Target: a bacterial restriction system protein containing an Mrr-like N-terminal domain.

Target sequence (residues cited without a prefix): MATKGDLVDWVVEALKAAGGAGTLLYVAKYIWEHHEKELRSTDLFYTWQYDMRWAATELRKRGTMVPAETDRRGKWTLK

Starting antibody Fv (heavy chain H: and light chain L:, each numbered sequentially): VH: QVQLVQSGAEVKKPGASVKVSCKAFGYTFLDYIMHWVRQAPGQGLEWVGWIITFGGETNYAQKFQGRVTMTRDTSISTAYMELSRLRSDDTAVYYCARTYDPPLGFDIWGQGTMVTVSS VL: DIQMTQSPSSVSASVGDRVTIACRASESISDDLNWYQQRPGKAPQLLIYAADNLHSGVPSRFSGSGSGTDFTLTINSLQPEDFATYYCQQESYFSTTFGGGTKLEIK

This is the structural model for those sequences.
């Protein structure tokens, strides 16, 4: 059963597929295209775009993504 | 300078609607989620909902489902909250506030818009 | 919805005192807890995000701690400008909620 914690992994998956960086829109489209079934199976269906941003903050805390203050506006970037 | 500027105070009768605007200055509007929070006189803060500005997705507190609509106009960096079928207990200051991503907090708030609902 | 309970609802203190305000969540919110200060007639201002991170420009006499369900805001060496109402807020869930507030008054 999918949780918002799975979005942490899926954001990384999306950014890797883009060569290490992508827009918010790219990441959202990627997650929908690759994980729609999981999203539809839980309350994540209604909240996942908000929770995707929560996951990005978690990744920045872990050092997996570039910190918010050094990110290019509109881009999420793996370290 | 980064700021959020809200529309002026409103006085309404029960059953009417109100639409409050919140214009963003000094930052990239589409990068932030916009929240709306209200505060009745002498009371605490109550979350109304959010809008994700780049896509327009919304989520509302259950209490306001069916009565609130949040929209935005990206061309003028402005968010809107419309509350319908007003009651006297909707009298409050309504704030807009931004967050980059949760749980980073609401770092910039508008000045507030007083909405008074009275017969 | 996650319920946020603040205590005390009010506190009287003197300049120079140490004040601690508690916030309890009805279920675990990890460290996704924010603190706000609201002066009379003003919008709230962010003090602390994600339990223990000071927002830019916030004096170091403010600190936050806790995780899971129990959180505290501590003000060391209270200053005259610190008399205000303080709110906690959870941002762990999409339907964010605020605590009821704690009014800090001068003795």
């Amino acid at each position: 059963m999918a949780t918002k914690g799975d979005l942490v992994d899926w954001v990384v998956e999306a950014l890797k597929a883009a060569g290490g960086a992508g827009t918010l829109l790219y990441v959202a489209k990627y997650i929908w295209e690759h994980h729609e079934k999981e999203l539809r199976s839980t309350d994540l269906f209604y909240t996942w775009q908000y929770d995707m941003r929560w996951a990005a903050t978690e990744l920045r805390k872990r050092g997996t993504m570039v910190p918010a203050e050094t990110d290019r506006r509109g881009k999420w970037t793996l370290k | 300078q980064v700021q959020l500027v809200q529309s002026g105070a409103e006085v309404k009768k029960p059953g009417a609607s109100v639409k409050v605007s919140c214009k963003a200055f000094g930052y990239t509007f589409l990068d932030y989620i916009m929240h709306w929070v209200r505060q009745a006189p002498g009371q605490g803060l109550e979350w109304v909902g959010w809008i994700i500005t780049f896509g327009g997705e919304t989520n509302y507190a259950q209490k306001f489902q069916g009565r609130v609509t949040m929209t935005r106009d990206t061309s003028i960096s402005t968010a809107y909250m419309e509350l319908s079928r007003l009651r006297s207990d909707d009298t409050a200051v309504y704030y807009c506030a931004r967050t980059y991503d949760p749980p980073l907090g609401f770092d910039i708030w508008g000045q507030g818009t007083m909405v008074t609902v009275s017969s | 919805d996650i319920q946020m309970t603040q205590s005390p609802s009010s506190v009287s203190a003197s300049v120079g005192d140490r004040v601690t305000i508690a916030c309890r969540a009805s279920e675990s919110i990890s460290d996704d807890l924010n603190w706000y200060q609201q002066r009379p007639g003003k919008a709230p201002q962010l003090l602390i995000y994600a339990a223990d991170n000071l927002h830019s420009g916030v004096p170091s006499r403010f600190s936050g701690s806790g995780s899971g369900t129990d959180f505290t805001l501590t003000i060391n060496s209270l200053q005259p400008e610190d008399f205000a109402t303080y709110y906690c807020q959870q941002e762990s869930y999409f339907s964010t909620t605020f605590g009821g507030g704690t009014k800090l008054e001068i003795k």

Every structure and effect reported here comes from computational prediction, not measurement.

## Round 1

Problem: Is the H:p.Thr99Leu variant a weaker or stronger partner for the target?

Solution: Stronger, the prediction suggests, and it becomes the running best. H:Thr99 has no stable contact, while leucine grazes Tyr50 and Arg53. Nearby contacts also shift, so the larger nonpolar side chain may act by repositioning the loops.

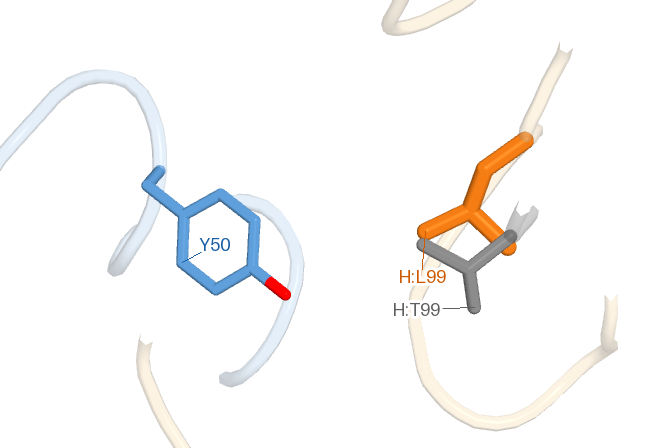
H:p.Thr99Leu beside Tyr50, with the old side chain gray, the new one orange and target residues blue. Each close-up shows one of several predicted models, with close polar atoms joined by dashes; some don't hold up in repeat predictions, and the text doesn't count them.

## Round 2

Problem: Is H:p.Trp50Val/H:p.Pro102Tyr predicted to strengthen or weaken binding?

Solution: Predicted to weaken it greatly. H:Trp50 and H:Pro102 both rest against Tyr50, and the proline also meets Trp54. The variant cannot be placed reliably, so disrupted ring packing is only an inference.

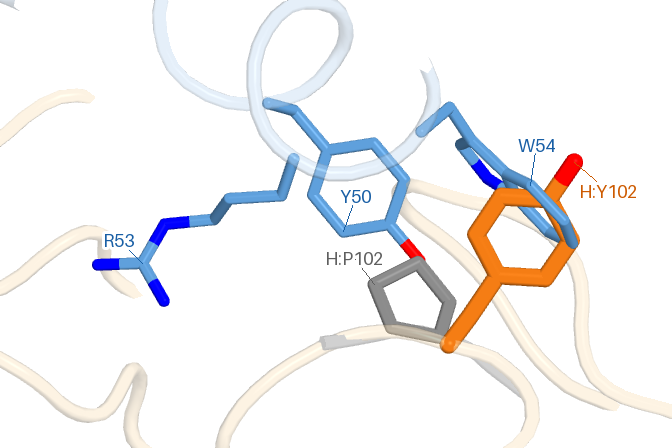
H:p.Pro102Tyr overlaid on the earlier pose, near Tyr50, Arg53 and Trp54.

## Round 3

Problem: Does H:p.Asp31Tyr/H:p.Tyr100Lys reduce how well the binder holds onto the target?

Solution: Yes, the predicted hold is sharply reduced, with no dependable pose. Both original backbones hydrogen-bond to Arg53, and H:Tyr100 lies against Asp71 and Arg72. Removing an acid and adding a lysine may be unfavorable near these arginines.

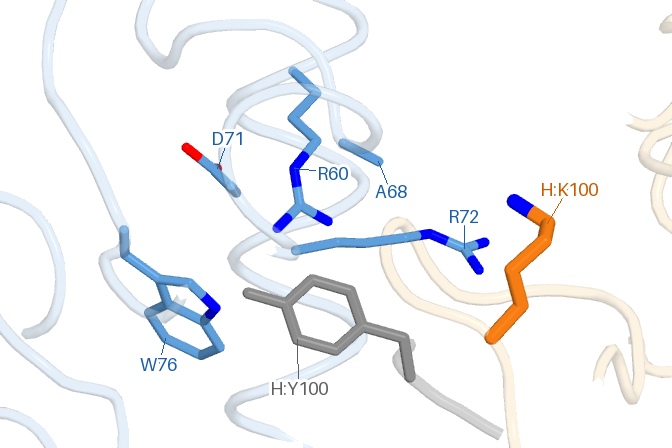
H:p.Tyr100Lys overlaid on the earlier pose, near Arg60, Asp71 and Arg72.

## Round 4

Problem: Is H:p.Asp31Glu/H:p.Tyr100Trp likely to strengthen binding?

Solution: Yes, a large gain is predicted, and both replacements are kept. One carbon longer than aspartate, H:Glu31 reaches Leu24 and Leu25, packing against them and hydrogen-bonding to their backbone. H:Trp100 trades the tyrosine's Asp71 and Arg72 contacts for Gly74, Lys75 and Trp76. Both backbone bonds to Arg53 survive. The longer acid, the broader ring or both may be responsible.

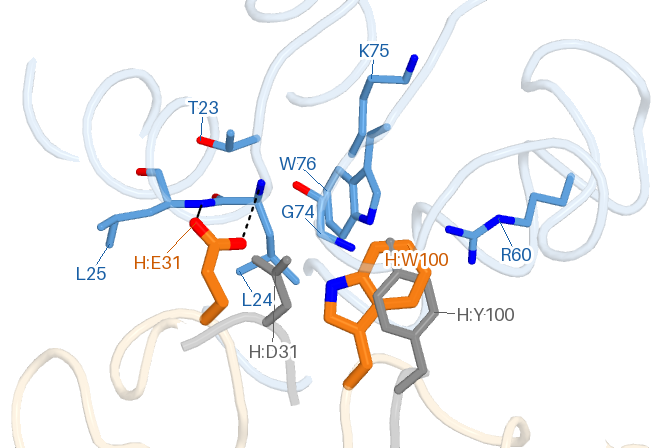
H:p.Asp31Glu/H:p.Tyr100Trp with Leu24, Leu25, Gly74, Lys75 and Trp76.

## Round 5

Problem: Does H:p.Phe54Ile/H:p.Pro102Met compromise recognition of the target?

Solution: Yes, modelled recognition is severely compromised, leaving the pose uncertain. H:Phe54 covers Leu25, Ala28 and Lys29, while H:Pro102 nestles among Tyr50, Arg53 and Trp54. Both replacements are nonpolar, which suggests that shape or rigidity matters at one or both sites.

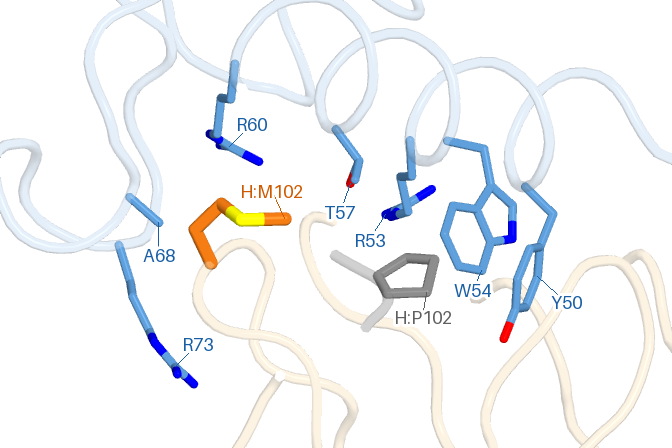
H:p.Pro102Met overlaid on the earlier pose, near Tyr50, Arg53 and Trp54.

## Round 6

Problem: Is the H:p.Glu31Asp/H:p.Glu57Ser variant a weaker or stronger partner?

Solution: Weaker, it appears from the model. H:Ser57 preserves the hydrogen bond to Gln49, but H:Asp31 loses Leu24 and Leu25. The shorter acid is the likelier cause, though the pairing prevents certainty.

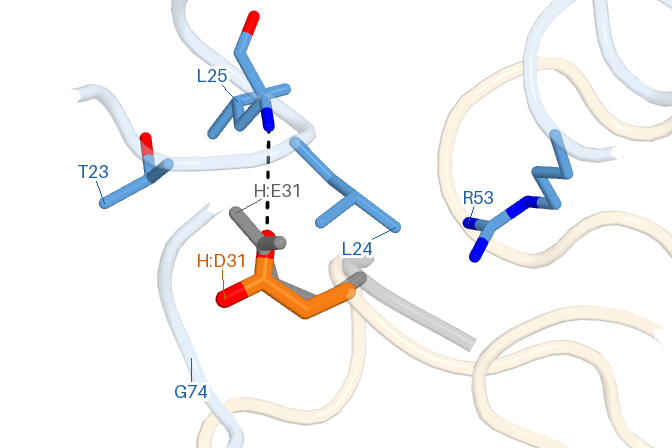
H:p.Glu31Asp with Thr23, Leu24, Leu25 and Arg53.

## Round 7

Problem: Is H:p.Glu31Val/H:p.Pro102Gln predicted to strengthen or weaken binding?

Solution: Predicted to weaken it greatly, and no trustworthy complex emerges. Valine's side chain cannot hydrogen-bond to the Leu24 and Leu25 backbone, and glutamine puts a flexible polar group where proline meets Tyr50 and Trp54. Either could hurt.

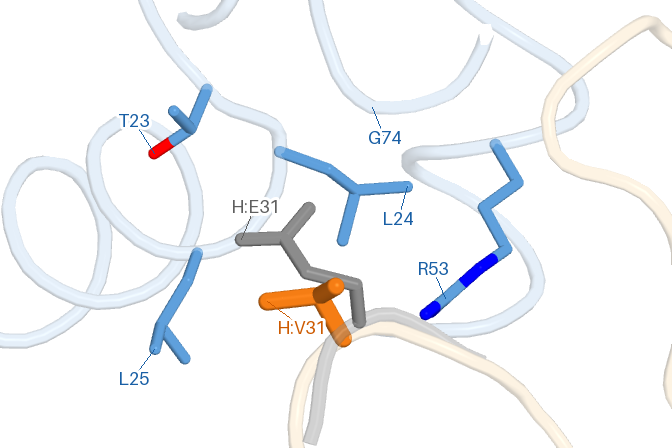
H:p.Glu31Val overlaid on the earlier pose, near Thr23, Leu24 and Leu25.

## Round 8

Problem: Does H:p.Pro103Asn/L:p.Asp32Tyr reduce the binder's hold on the target?

Solution: Yes, the computed hold is much reduced. H:Pro103 sits against Trp54 and Thr57, whereas asparagine only brushes Thr57 and Lys61. L:Tyr32 still meets Trp54 and Lys61 but lacks aspartate's salt bridge to that lysine. Lost charge pairing and a looser loop may both contribute.

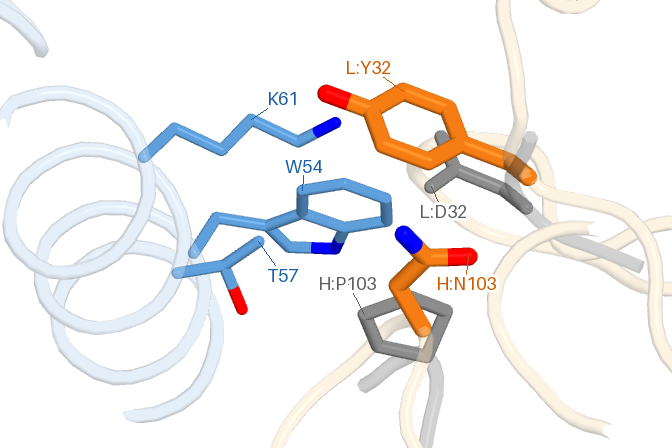
H:p.Pro103Asn/L:p.Asp32Tyr with Trp54, Thr57 and Lys61.

## Round 9

Problem: Is H:p.Ile52Val/H:p.Pro102Asp likely to strengthen binding?

Solution: No, predicted binding is far weaker, without a credible pose. Valine trims a side chain that touches Gln49 and Tyr50. Aspartate brings charge to proline's place beside Tyr50 and Trp54, where shedding water could be costly.

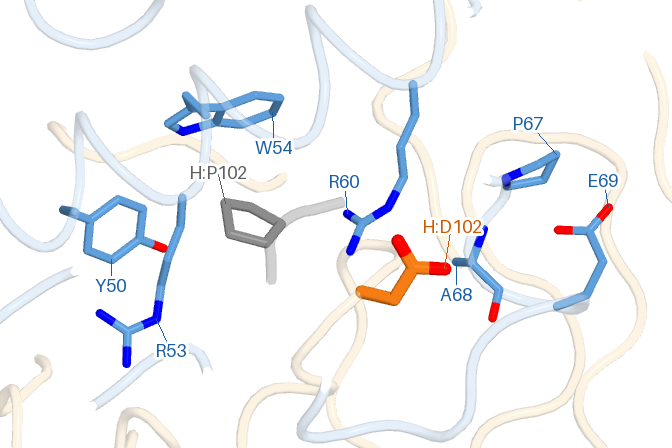
H:p.Pro102Asp overlaid on the earlier pose, near Tyr50, Arg53 and Trp54.

## Round 10

Problem: Does L:p.Glu91Ser/L:p.Phe94His compromise recognition?

Solution: Yes, predicted recognition is compromised. L:His94 retains phenylalanine's contact with Thr47, reaches Tyr50 and hydrogen-bonds to Asp51, while L:91 makes only glancing contact either way. These local changes do not explain the decline, though lost heavy-chain packing against Tyr50, Arg53 and Lys75 might.

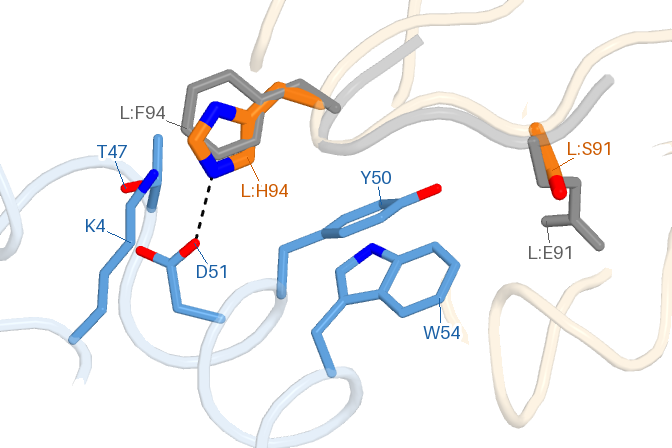
L:p.Glu91Ser/L:p.Phe94His with Thr47, Tyr50, Asp51 and Trp54.

## Round 11

Problem: Is the H:p.Asp101Gln/L:p.Tyr93Trp variant a weaker or stronger partner?

Solution: Apparently neither in the prediction, so the running best stands. H:Gln101 exchanges the Arg60 salt bridge for hydrogen bonds to Arg60, Thr57 and the Arg53 backbone. L:Trp93 gives up hydrogen bonds to Lys4 and Asp51 but leans on Asp51 and Trp54. Gains and losses may cancel.

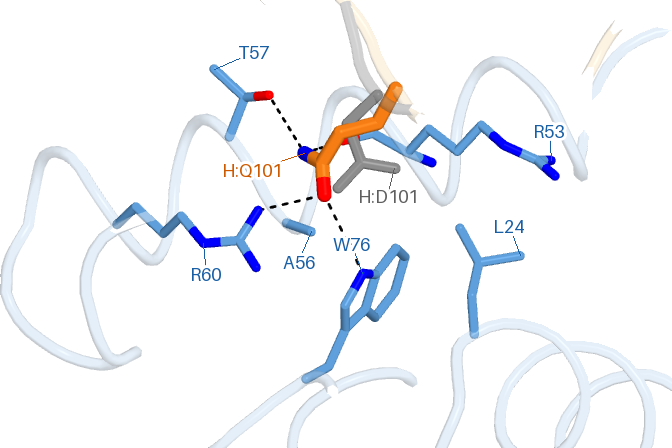
H:p.Asp101Gln with Arg53, Thr57, Arg60 and Trp76.

## Round 12

Problem: Is H:p.Tyr32Gln predicted to strengthen or weaken binding?

Solution: Predicted to weaken it greatly. Either residue merely skims Arg53, but neighboring H:Glu31 loses its hydrogen bonds to the Leu24 and Leu25 backbone, and H:Phe54 leaves Ala28. The tyrosine ring probably braces the loop that positions the glutamate.

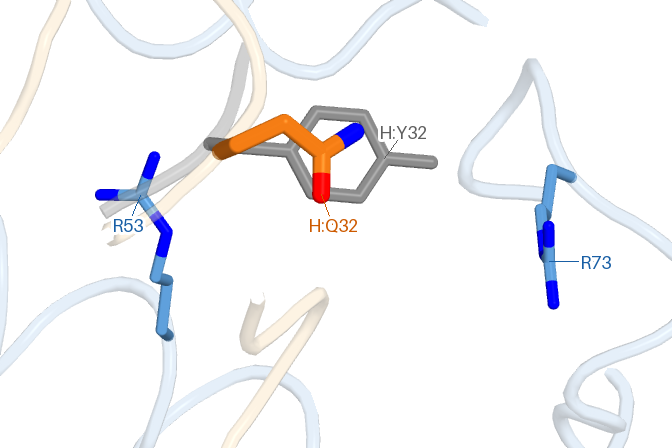
H:p.Tyr32Gln with Arg53 and Arg73.

## Round 13

Problem: Does H:p.Ile52Ser/H:p.Phe54Asp reduce how well the binder holds on?

Solution: Yes, the expected hold falls steeply, and the pose is unresolved. H:Ile52 contacts Gln49 and Tyr50, and H:Phe54 spans Leu25, Ala28 and Lys29. Small polar side chains presumably cannot replace this nonpolar packing.

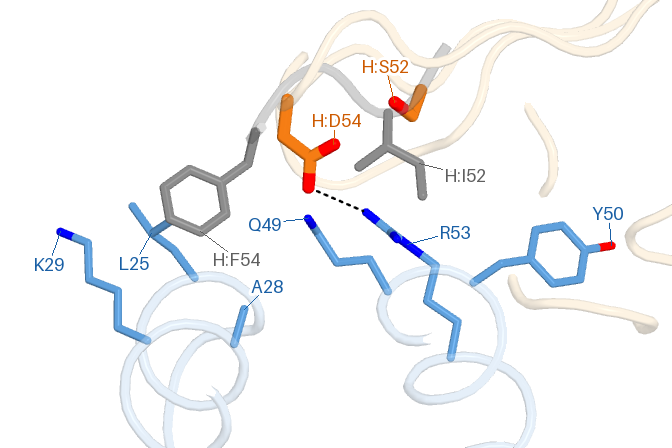
H:p.Ile52Ser/H:p.Phe54Asp with Leu25, Ala28, Lys29, Gln49 and Tyr50.

## Round 14

Problem: Is H:p.Asp101Glu/L:p.Phe94Arg likely to strengthen binding?

Solution: Yes, a gain is predicted, and both replacements join the running best. H:Glu101 keeps the Arg60 salt bridge and Trp76 hydrogen bond while adding a bond to Thr57. Where phenylalanine simply touches Thr47, L:Arg94 hydrogen-bonds to it, meets Tyr50 and forms a salt bridge with Asp51. Together these gains seem to outweigh the nearby positive charge of Lys4, though neither replacement is tested alone.

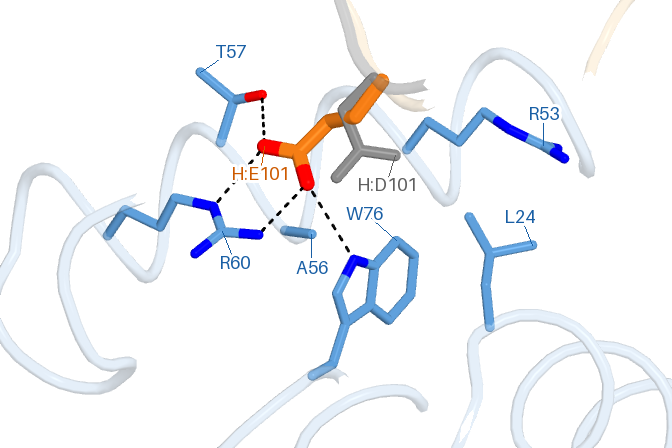
H:p.Asp101Glu with Arg53, Thr57, Arg60 and Trp76.

## Round 15

Problem: Does H:p.Tyr32Gln/H:p.Phe54Trp compromise recognition?

Solution: Yes, computed recognition suffers. H:Trp54 retains phenylalanine's contacts and adds the target's Trp32 and Trp48. H:Gln32, like tyrosine, hardly reaches Arg53, but H:Glu31 and H:Trp100 stop packing against Leu24. Round 12 points to the glutamine, leaving tryptophan's own effect unknown.

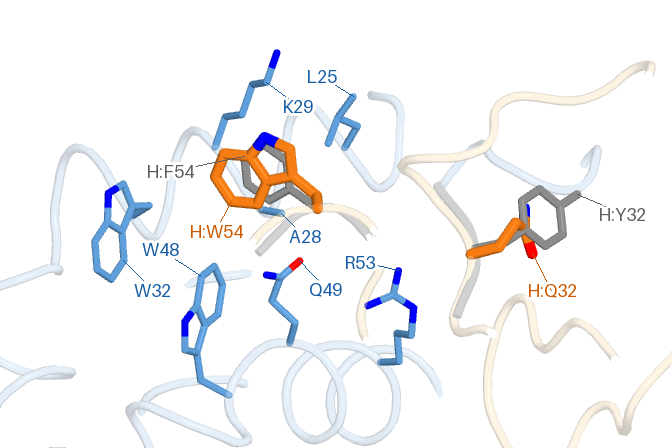
H:p.Tyr32Gln/H:p.Phe54Trp with Leu25, Trp32, Trp48 and Arg53.

## Round 16

Problem: Is the H:p.Pro102Ile variant a weaker or stronger partner?

Solution: Weaker, the model suggests. Isoleucine keeps the contacts with Tyr50, Trp54 and Thr57 but loses Arg53, while H:Pro103 and L:Asp32 slip off Trp54. Proline's constrained backbone probably helps arrange the surrounding residues.

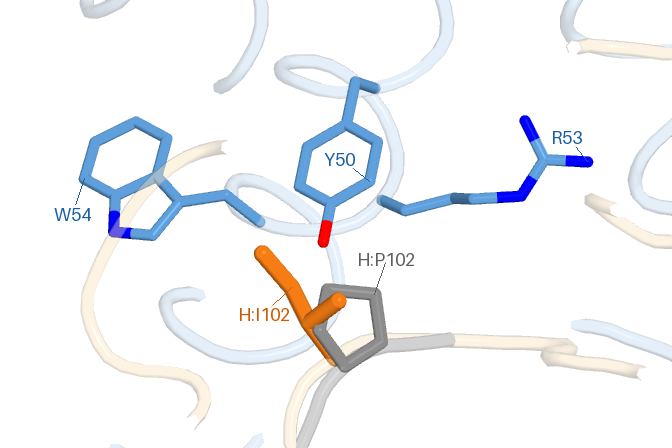
H:p.Pro102Ile with Tyr50, Arg53 and Trp54.

## Round 17

Problem: Is H:p.Leu30Phe/H:p.Glu31Trp predicted to strengthen or weaken binding?

Solution: Predicted to weaken it greatly. H:Phe30 loses leucine's contact with Leu25 and only grazes Arg53. H:Trp31 lies against Arg73 and Gly74, without glutamate's hydrogen bonds to Thr23, Leu24, Leu25 and Arg53. Aromatic bulk seems a poor substitute for that network.

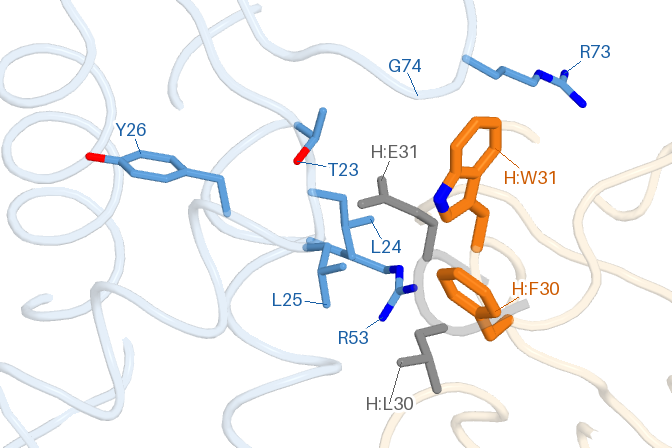
H:p.Leu30Phe/H:p.Glu31Trp with Thr23, Leu24, Leu25, Arg73 and Gly74.

## The overall best

The design from round 14 carries H:p.Asp31Glu/H:p.Thr99Leu/H:p.Tyr100Trp/H:p.Asp101Glu/L:p.Phe94Arg. It is predicted to bind far better than the start, with a confidently modelled interface.

Final sequence: VH: QVQLVQSGAEVKKPGASVKVSCKAFGYTFLEYIMHWVRQAPGQGLEWVGWIITFGGETNYAQKFQGRVTMTRDTSISTAYMELSRLRSDDTAVYYCARLWEPPLGFDIWGQGTMVTVSS VL: DIQMTQSPSSVSASVGDRVTIACRASESISDDLNWYQQRPGKAPQLLIYAADNLHSGVPSRFSGSGSGTDFTLTINSLQPEDFATYYCQQESYRSTTFGGGTKLEIK

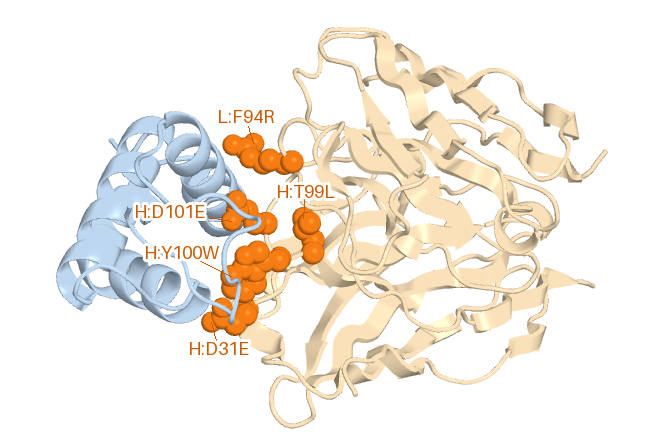
The whole final complex, with the target pale blue, the binder pale orange and side chains that differ from the start as orange spheres.

## What the target wants

The predictions favor nonpolar packing around the helical residues Tyr50, Arg53 and Trp54, supplied by H:Ile33, H:Trp50, H:Leu99, H:Pro102 and H:Pro103. Around this center, they favor hydrophobic side chains at H:52 by Gln49, H:30 and H:54 by Leu25, and H:100, where tryptophan meets Leu24 and Gly74.

They also favor charged side chains long enough to reach their partners: H:Glu31 to Thr23 and the Leu24 and Leu25 backbone, H:Glu101 to Thr57 and Arg60, and L:Arg94 to Asp51. Each enters with another replacement, so individual credit is uncertain.

The clearest things to avoid are replacing H:Pro102 and removing the H:Tyr32 ring, which matters despite scarcely meeting the target. Paired replacements also argue against shorter or aromatic residues at H:31, smaller ones at H:50, H:52 and H:54, lysine at H:100, and losing H:Pro103 together with L:Asp32.